# Side-chain substitutions in a nanobody designed against a DUF1015 protein

The target is a bacterial DUF1015 domain-containing protein, and the sequence used may represent a single domain of it. The site considered here brings together helices, strands and loops from several parts of the chain.

Target sequence: MTVIFPDNQLNVIDYNRVVKDLNGLSTKDFFKALQESFDIECKCDCTKDGGKCNCEFPCHCECSTEYKPNKLHNFSMYIEGVWYSLTAKPGTYNDSDPIGVLDVTILSNLVLDKILGIKDLRTDKRIDFVGGIRGLGELKRRVDSGEMKVAFALYPVSMKQIIDIADTGNIMPPKTTWFEPKLRSGLVIHTLD

The binder is a nanobody (VHH), with three variable loops, CDR1 to CDR3, on a conserved framework.

Starting sequence: QVQLQESGGGLVQPGGSLRLSCIASGRIGYIIATGWFRQVPGKERTFVSGIFLSGDPTYYVNSVKGRFTISRDRAKNTVYLQMNSLKPEDTAVYYCAALDGIDAYFYWGQGTQVTVSS

Predicted structure:
């Protein structure tokens, strides 16, 4: 059954991510790895750069401004004083997969696991989460203080996406071997008694 | 780890009312939405109603709209489903569910039986 929601203007605020380190990579090598899966744009509007950045990363910009993700599969990243737009490249996610299309899943698979080596978001001590209601300024503060190395902001999840996840039974483990079966195979547990 | 405990199910006559409760405990700081699903034996679990913790907007499947009301008590970490004008087709096991905002993972309660029968 398809659920019809008249409230298509509300988006649910997601949790943003901050990470303590780059898994031993230099910032340059981190960007090189990111570019395999993302189109990257430096968010700088100072006039001394003369326009758009087509440069090597990391970008050296003295007047970077906050960037909010603007569409599905677009992310904001803050590292070393500069905001970036990250757009997942076509072919790196599956729009037909209710779990795999989610931006939390895309970020976790393509960046946190693949590049940063963070496989279990709930137990890895290198990552922390910042509620979206606290704004992008909190992400900036955590990175600028040196407490964290990099921050990511996500495009908000919609009610339709939430319903689609629930309809699949929510059985997605992380991409890695770490297994997250909080899904009650409760029928199984009861039968074991 | 989030644990959900449902209560309030039972046997009721058509036209009657029940109030389901779902108490959340454990690491609930990342939960962004709580809701109710129901399952008839041999069929898939289906959405009934949901409430988001930011601003408390509510959602209902069309078949229960106007009869069911979801609400929450923030102080008690409890979500309620007031079910009025119950019909035999509302008979199901009702599950409380909570959506984790970190990885879009649903936590589920154990379920509570609702039976609407004359």
């Amino acid at each position: 059954m398809t659920v019809i929601f008249p409230d298509n203007q509300l988006n649910v605020i997601d949790y943003n991510r901050v990470v303590k380190d780059l898994n031993g990579l230099s910032t340059k090598d981190f960007f090189k790895a990111l570019q395999e899966s993302f189109d990257i744009e430096c968010k700088c509007d100072c006039t001394k750069d003369g326009g758009k950045c087509n440069c090597e990363f990391p970008c050296h910009c003295e007047c970077s401004t906050e960037y909010k993700p603007n569409k599905l599969h677009n992310f904001s990243m803050y590292i070393e004083g500069v905001w970036y737009s990250l757009t997942a490249k076509p072919g790196t996610y599956n729009d037909s997969d209710p779990i795999g299309v989610l931006d939390v899943t895309i970020l976790s698979n393509l960046v946190l696991d693949k590049i940063l080596g963070i496989k279990d978001l709930r137990t890895d001590k290198r990552i922390d989460f910042v509620g979206g209601i606290r704004g992008l300024g909190e992400l900036k503060r955590r990175v600028d203080s040196g407490e964290m190395k990099v921050a990511f902001a996500l495009y908000p999840v919609s009610m339709k996406q939430i319903i689609d996840i629930a309809d699949t039974g929510n059985i997605m483990p992380p991409k890695t071997t770490w297994f997250e079966p909080k899904l009650r195979s409760g029928l199984v547990i009861h039968t074991l008694d | 780890q989030v644990q959900l405990q449902e209560s309030g199910g039972g046997l009721v006559q058509p036209g009657g009312s029940l109030r389901l409760s779902c108490i959340a405990s454990g690491r609930i700081g990342y939960i962004i939405a709580t809701g109710w699903f129901r399952q008839v034996p041999g069929k898939e679990r289906t959405f009934v109603s949901g409430i988001f913790l930011s601003g408390d907007p509510t959602y209902y499947v069309n078949s229960v709209k106007g009869r069911f009301t979801i609400s929450r008590d923030r102080a008690k970490n409890t979500v309620y489903l007031q079910m009025n004008s119950l019909k035999p087709e509302d008979t199901a096991v009702y599950y409380c569910a909570a959506l984790d905002g970190i990885d879009a993972y649903f936590y589920w309660g154990q379920g509570t039986q609702v039976t609407v029968s004359s």

Residues are numbered sequentially along each chain, not by an antibody scheme. All structures and outcomes described here are model predictions, and none comes from experiment. Each step modifies the template, meaning the best design so far. The first template is the starting nanobody, which cannot be placed reliably on the target.

## 1. Asp56Gly, Ala104Pro and Phe106Leu

Together, Asp56Gly in CDR2 and Ala104Pro and Phe106Leu in CDR3 give a large predicted gain. A credible pose emerges, with binder Pro104 against target Ile99 and binder Leu106 against target Ile165 and Ala166. Binder Gly56 makes no consistent contact. The CDR3 side chains plausibly suit these nonpolar helical surfaces, although no single substitution can be credited. All three enter the template.

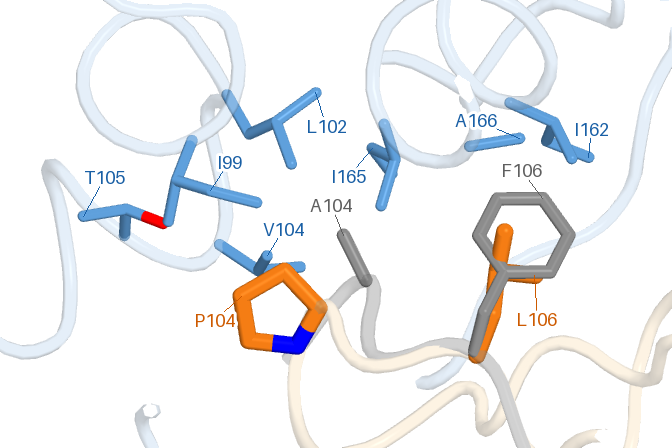
Phe106Leu and Ala104Pro near target Ile99, Ile165 and Ala166, with old side chains in gray, new ones in orange and target residues in blue. Throughout, dashed lines are the polar contacts of just the one model drawn; a bond that most other predictions lack is treated as absent in the text.

## 2. Leu99Phe

Leu99Phe, in CDR3, is computed to be favorable and is carried forward. Leucine rests on target Ile162, whereas phenylalanine also reaches target Val157 and Ile165. The pose shifts, costing binder residues 101, 102 and 104 their respective contacts with target Arg17, Arg122 and Ile99. Fuller coverage of the hydrophobic patch by the ring appears to outweigh these losses.

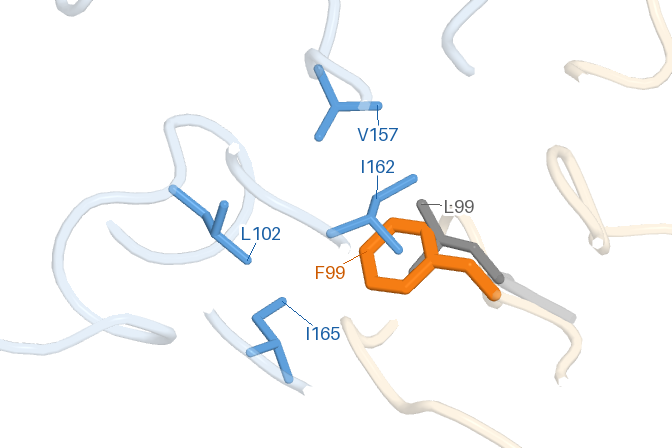
Leu99Phe among target Leu102, Val157, Ile162 and Ile165.

## 3. Tyr105Leu

The CDR3 substitution Tyr105Leu is computed to be neutral, so the template stands. Tyrosine only grazes target Met172 and Pro173, and leucine finds no stable partner, suggesting that the ring contributes little. Binder Pro57 leaves target Pro6 as the pose moves, without evident cost.

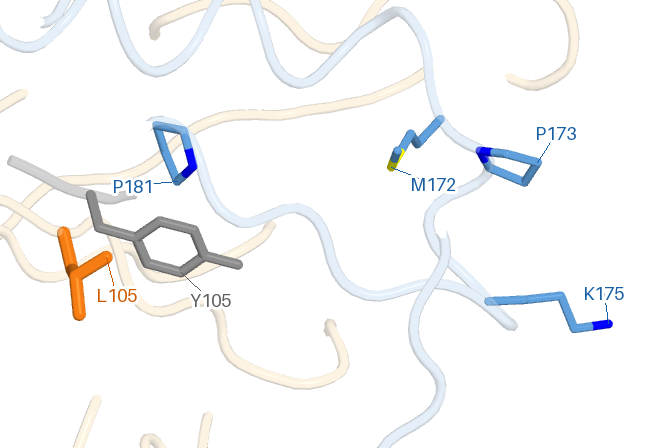
Tyr105Leu beside target Met172 and Pro173.

## 4. Pro57Leu

Pro57Leu, in CDR2, brings no appreciable predicted change and is not adopted. Proline lies against target Pro6, while leucine merely brushes target Val12 in a shifted pose that also separates binder Val61 from target Met1. These contacts near the target's N-terminus seem dispensable.

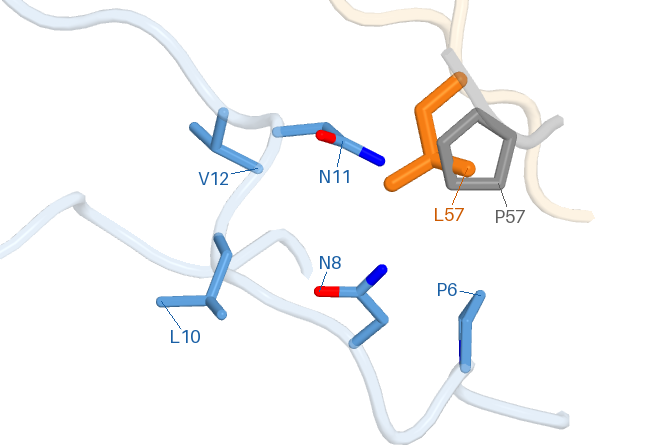
Pro57Leu near target Pro6 and Val12.

## 5. Ala33Asp, Ile51Thr and Gly55Tyr

Combining Ala33Asp in CDR1 with Ile51Thr and Gly55Tyr in CDR2 causes a large predicted loss, and no reliable pose remains. In the template, which is retained, Ala33 lightly touches target Met159 and Ile162, Ile51 target Met159, and Gly55 target Asn11. A carboxylate beside nonpolar side chains may be costly, but either CDR2 substitution could also disturb the loop.

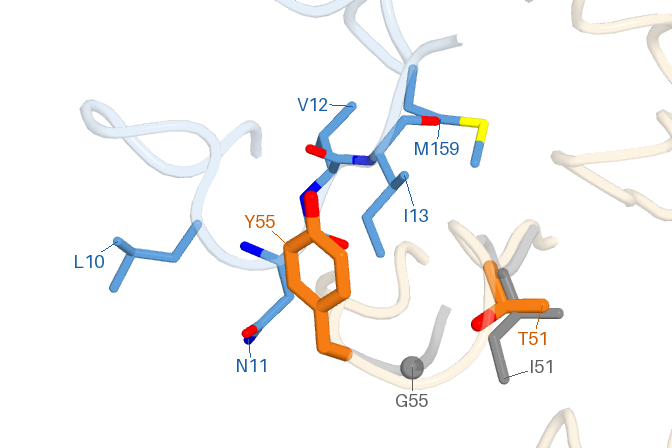
Gly55Tyr and Ile51Thr laid onto the earlier design's pose, near target Asn11 and Met159.

## 6. Tyr30Phe, Gly50Met and Ile102Trp

Tyr30Phe, Gly50Met and Ile102Trp, one in each CDR, are computed to be strongly unfavorable and are discarded. Binder residue 30 moves from target Tyr15 and Phe129 to Arg122. Methionine covers target Met159 and Ile162, where glycine scarcely reached the former. Tryptophan spreads onto target Ile127 and Asp128 but lacks isoleucine's contact with target Tyr15 and its backbone hydrogen bond to target Arg17. Binder Gly29 also loses its bond to target Tyr15. The added bulk may displace the loops even as it creates contacts.

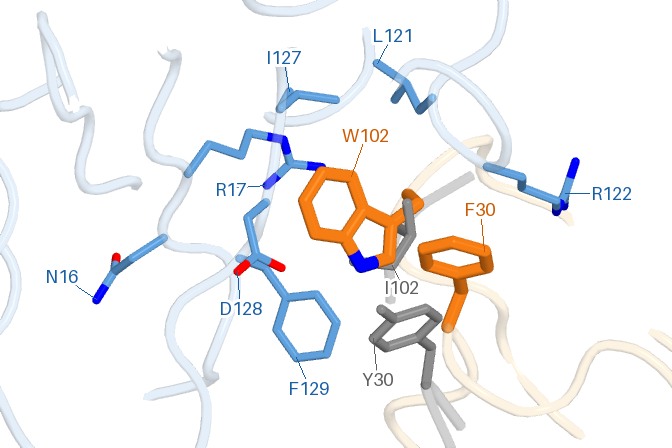
Ile102Trp and Tyr30Phe near target Arg17, Leu121, Arg122 and Phe129.

## 7. Asp100Gln, Ile102Leu and Tyr105Trp

A predicted loss follows from Asp100Gln, Ile102Leu and Tyr105Trp in CDR3, leaving the template unchanged. Neutral glutamine gives up aspartate's salt bridge to target Arg122. Leucine keeps the backbone bond to target Arg17 and the contact with target Phe129, but not those with target Tyr15 and Leu121. Tryptophan's new packing against target Asn170 and Met172 apparently fails to compensate, although the individual effects cannot be separated.

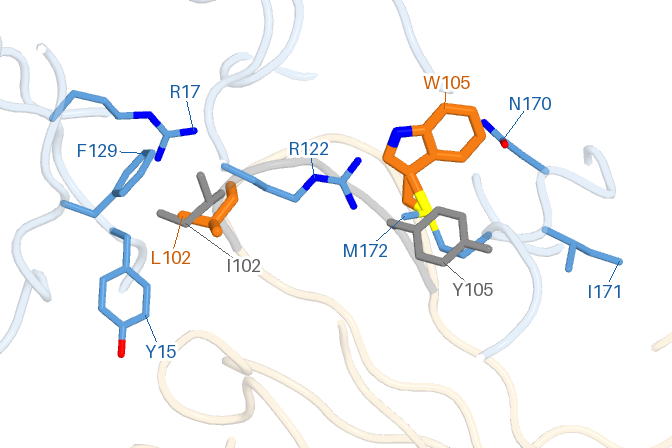
Ile102Leu and Tyr105Trp with target Arg17, Phe129, Asn170 and Met172.

## 8. Tyr105His

Tyr105His yields neither a predicted gain nor a loss and is not kept. Histidine loses tyrosine's marginal contact with target Met172 and Pro173, and the altered pose sheds packing against target Val3, Phe5 and Pro6. As in step 3, this CDR3 position appears peripheral.

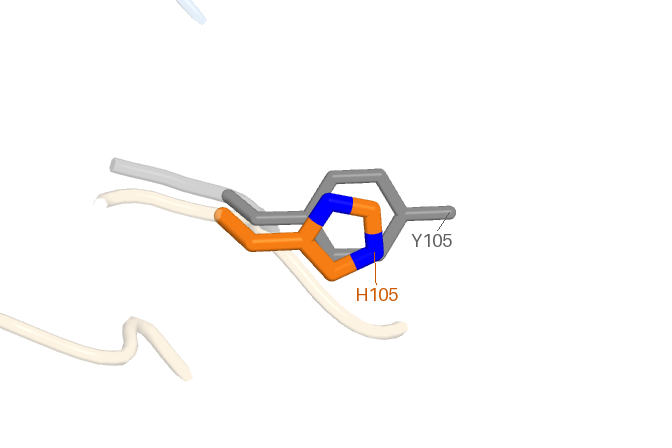
Tyr105His with the old binder laid onto the new pose and no target residue close enough to draw.

## 9. Gly29Glu and Gly101Ile

Gly29Glu in CDR1 and Gly101Ile in CDR3 are jointly computed to be favorable, and both join the template. Binder residue 29 bonds to target Tyr15 through its backbone before and after. At binder position 101, glycine hardly meets target Arg17 and Val104, whereas isoleucine nestles against target Tyr15, Val104 and Val157.

Nearby, binder Pro104 regains target Ile99, binder Phe99 releases target Val157, and binder Ile102 loses target Tyr15 and Arg17. Filling the space left by glycine is a plausible explanation, but neither substitution is tested alone.

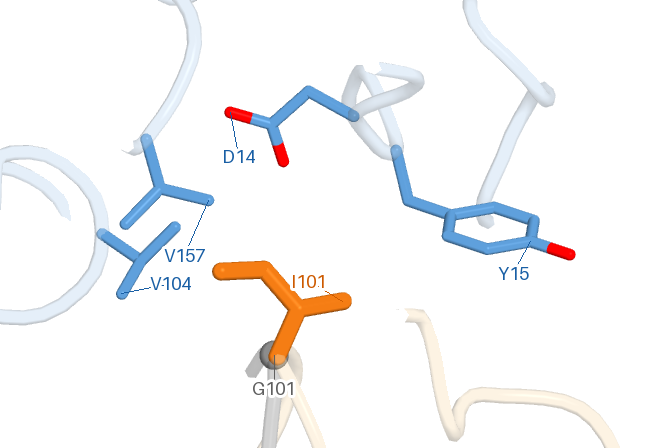
Gly101Ile among target Asp14, Tyr15, Val104 and Val157.

## 10. Phe52Glu, Ser54Tyr and Ile102Tyr

With Phe52Glu and Ser54Tyr in CDR2 and Ile102Tyr in CDR3, the predicted loss is large and the template stands. Glutamate exchanges phenylalanine's packing on target Ser158, Met159 and Ile162 for a hydrogen bond to the backbone of target Val12. Binder Tyr54 only skims target Ile13, which serine contacted closely, and binder Tyr102 retains target Phe129 but loses Leu121 and Arg122. Poorer packing in both loops probably contributes.

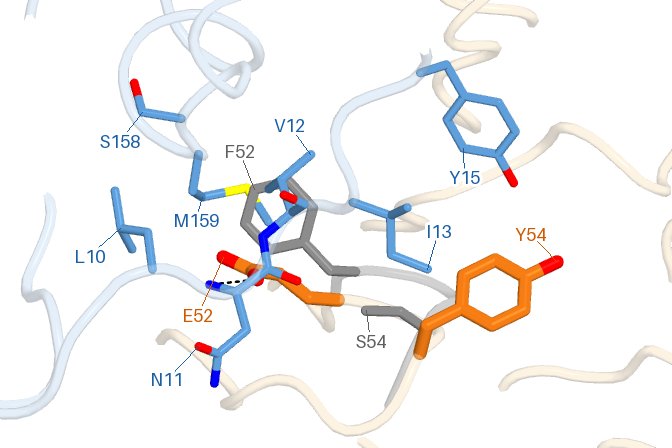
Phe52Glu and Ser54Tyr near target Val12, Ile13, Ser158 and Met159.

## 11. Phe52Ile

On its own, Phe52Ile is computed to be unfavorable and is set aside. Isoleucine keeps target Met159 and adds Val12, but no longer reaches target Ser158 or Ile162. The pose shifts, and packing on target Asn170 and Ile99 is lost elsewhere. Hydrophobicity alone seems insufficient here, and the breadth of the aromatic ring may matter.

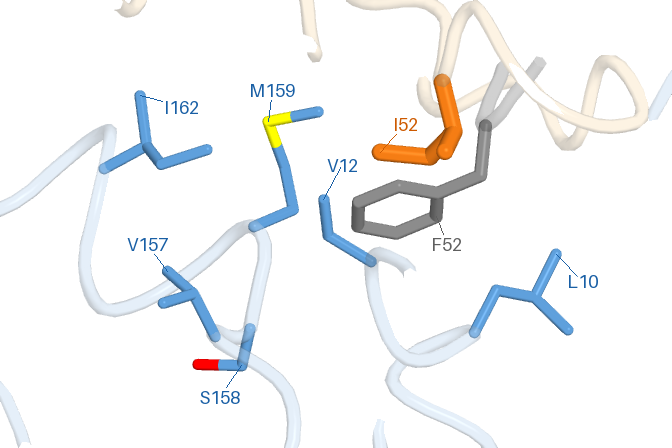
Phe52Ile with target Val12, Ser158, Met159 and Ile162.

## 12. Ile101Asn

Ile101Asn is neutral in the prediction, so isoleucine stays. In place of packing on target Tyr15, Val104 and Val157, asparagine hydrogen-bonds to target Asp14 and the Tyr15 backbone, while its own backbone bonds to target Arg17. This CDR3 position borders both polar and nonpolar groups, and the two modes of contact appear to serve about equally.

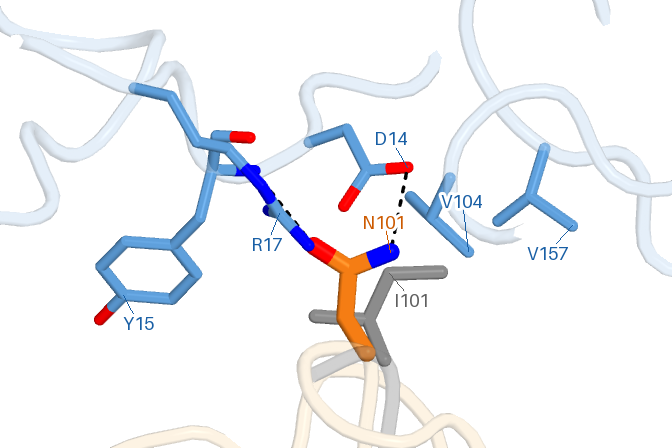
Ile101Asn beside target Asp14, Tyr15 and Arg17.

## 13. Gly50Ser

The prediction is essentially unchanged by Gly50Ser in CDR2, which is not retained. Serine sits against target Met159 more fully than glycine does, but the shifted pose draws binder framework residues Glu44 and Arg45 away from target Asn170. The effects may cancel, or both may be minor.

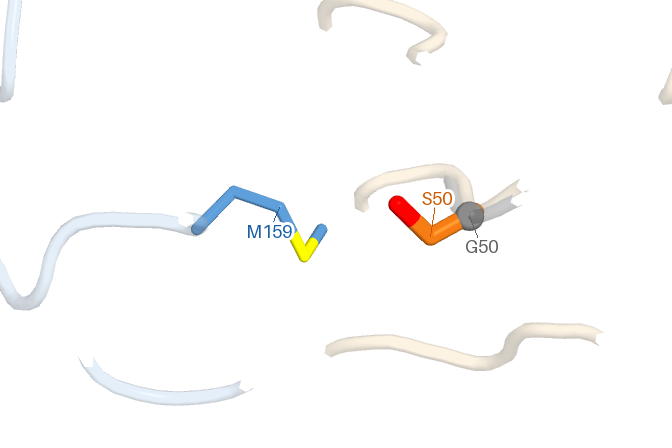
Gly50Ser next to target Met159.

## 14. Ile102Phe

The single CDR3 substitution Ile102Phe produces a large predicted loss and is rejected. Both side chains contact target Leu121, Arg122 and Phe129, so the immediate partners do not explain the result. The pose changes, however: binder Ile101 trades target Val104 and Val157 for Arg17 and Phe129, and binder Phe99 trades target Leu102 for Val157. Accommodating the ring may force a poorer fit on the rest of the loop.

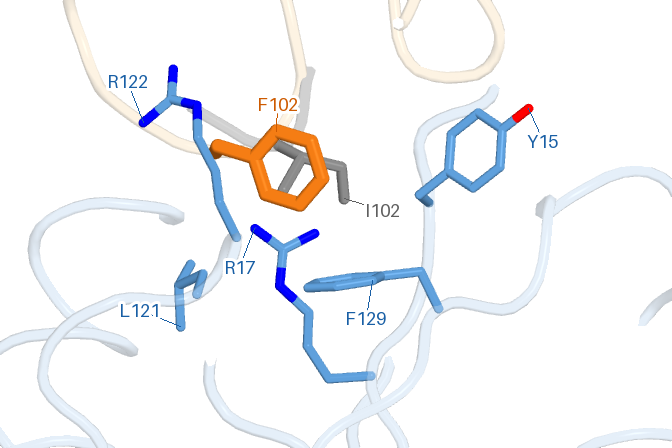
Ile102Phe with target Leu121, Arg122 and Phe129.

## 15. Ile32Phe, Gly50Asp and Phe99Lys

Ile32Phe, Gly50Asp and Phe99Lys, spanning the three CDRs, are computed to be highly unfavorable, and the variant, which has no dependable pose, is dropped. In the template, Ile32 contacts target Tyr15, Gly50 borders target Met159, and Phe99 covers target Leu102, Ile162 and Ile165. Burying two charges against this nonpolar surface would probably be expensive, and the larger CDR1 side chain may add crowding.

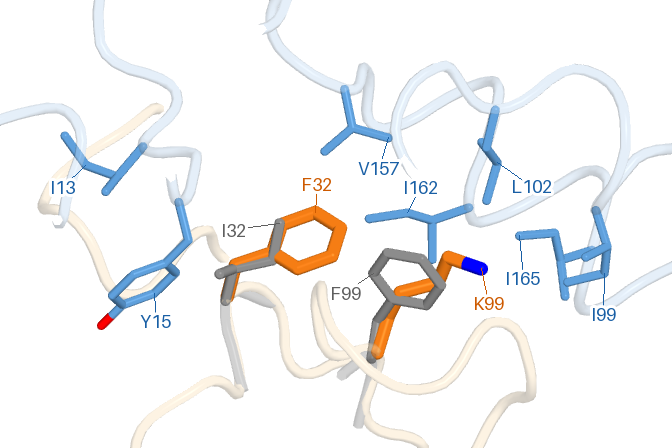
Phe99Lys and Ile32Phe laid onto the earlier design's pose, near target Tyr15, Leu102, Ile162 and Ile165.

## 16. Tyr59Ile

Tyr59Ile, in CDR2, is computed to make little difference, and the template keeps tyrosine. Either residue lies against target Met159, which suggests that an aliphatic side chain can supply this contact. The accompanying shift parts binder Glu44 from target Asn170 and binder Phe52 from target Ile162 without a clear penalty.

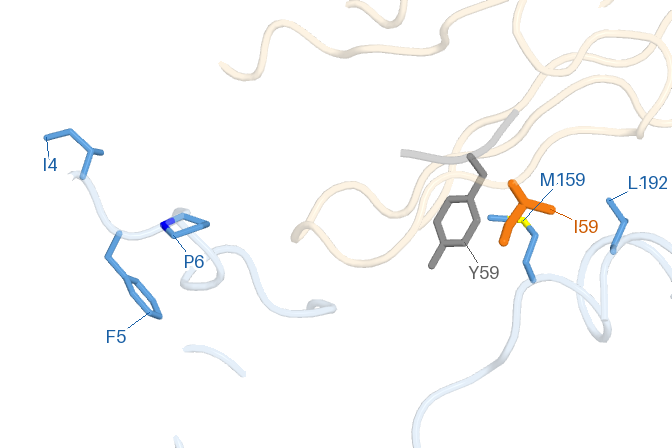
Tyr59Ile near target Phe5, Pro6 and Met159.

## 17. Tyr59Arg, Phe99Met and Ile101Leu

Tyr59Arg in CDR2, with Phe99Met and Ile101Leu in CDR3, gives a large predicted loss, and none is adopted. Arginine keeps target Met159 and adds Ile163. Methionine holds target Ile162 and Ile165 but loses Leu102, while leucine leaves target Val104 and Val157 for Phe129. CDR3 gains backbone bonds to target Tyr15 and Arg17 as CDR1 loses contacts with target Tyr15 and Arg122. The new bonds apparently do not repay the disrupted packing, though no one substitution can be blamed.

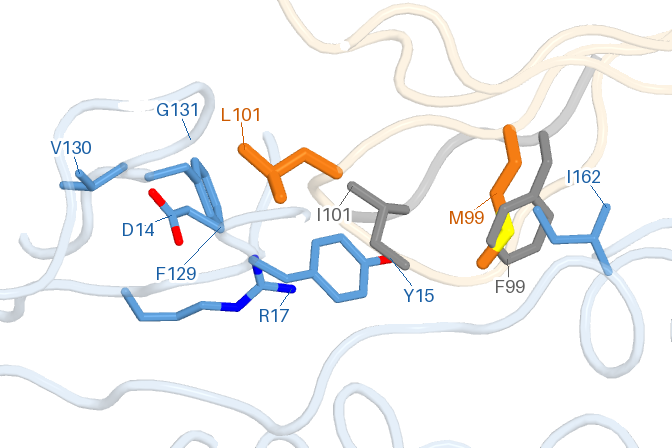
Ile101Leu and Phe99Met with target Tyr15, Arg17, Phe129 and Ile162.

## 18. Arg27Leu and Phe99Val

Pairing Arg27Leu in CDR1 with Phe99Val in CDR3 is computed to be strongly unfavorable. The variant cannot be placed with confidence, so the template stands. Binder Arg27 rests against target Arg122 despite their like charges, and leucine might relieve repulsion while sacrificing that contact. Valine is probably too short to span target Leu102, Ile162 and Ile165 as phenylalanine does. Either substitution, or both, could be responsible.

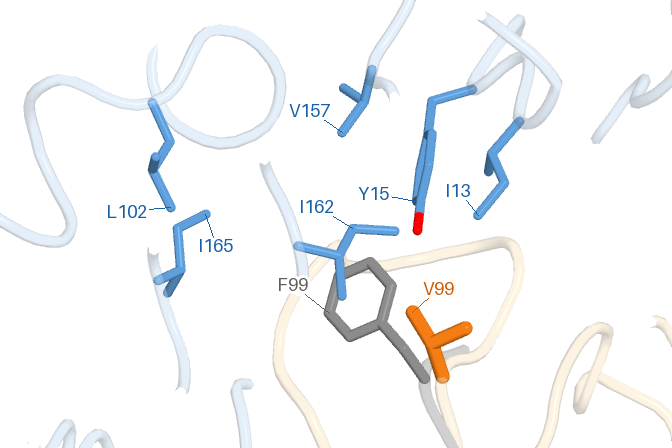
Phe99Val with target Leu102, Val157, Ile162 and Ile165.

## The resulting design and the target's preferences

The best design is the template formed in step 9, carrying Gly29Glu, Asp56Gly, Leu99Phe, Gly101Ile, Ala104Pro and Phe106Leu. It represents a large predicted gain over the start, and its interface is modelled with confidence.

Final sequence: QVQLQESGGGLVQPGGSLRLSCIASGRIEYIIATGWFRQVPGKERTFVSGIFLSGGPTYYVNSVKGRFTISRDRAKNTVYLQMNSLKPEDTAVYYCAAFDIIDPYLYWGQGTQVTVSS

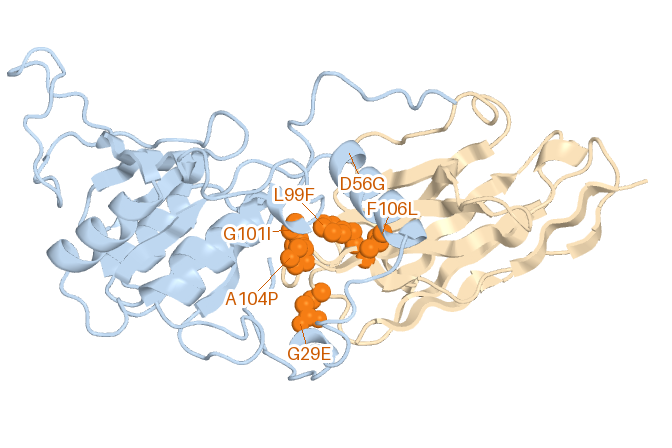
The final complex, with the target in pale blue, the binder in pale orange and side chains that differ from the start as orange spheres.

The predictions favor a largely hydrophobic interface led by CDR3. Single substitutions support three binder residues most directly: Phe99, whose ring covers target Leu102, Ile162 and Ile165; Ile102, whose branched chain meets target Leu121, Arg122 and Phe129; and Phe52, over target Ser158, Met159 and Ile162. Binder Pro104 and Leu106 add nonpolar packing, although they are tested only within a group, and position 101 accepts either isoleucine's packing or asparagine's hydrogen bonds.

Around this core, the model places CDR1 on target Tyr15, binder Asp100 and Asp103 in salt bridges with target Arg122, and framework aromatics on target Ile163 and Ala166. Binder positions 57, 59 and 105 tolerate the single substitutions tried, as position 50 tolerates serine.

The predictions disfavor an aromatic ring at binder position 102 and the removal of one at 52 or 99. On the weaker evidence of combined substitutions, they also argue against losing the binder's Asp100 salt bridge or placing acidic side chains beside target Met159 and Ile162.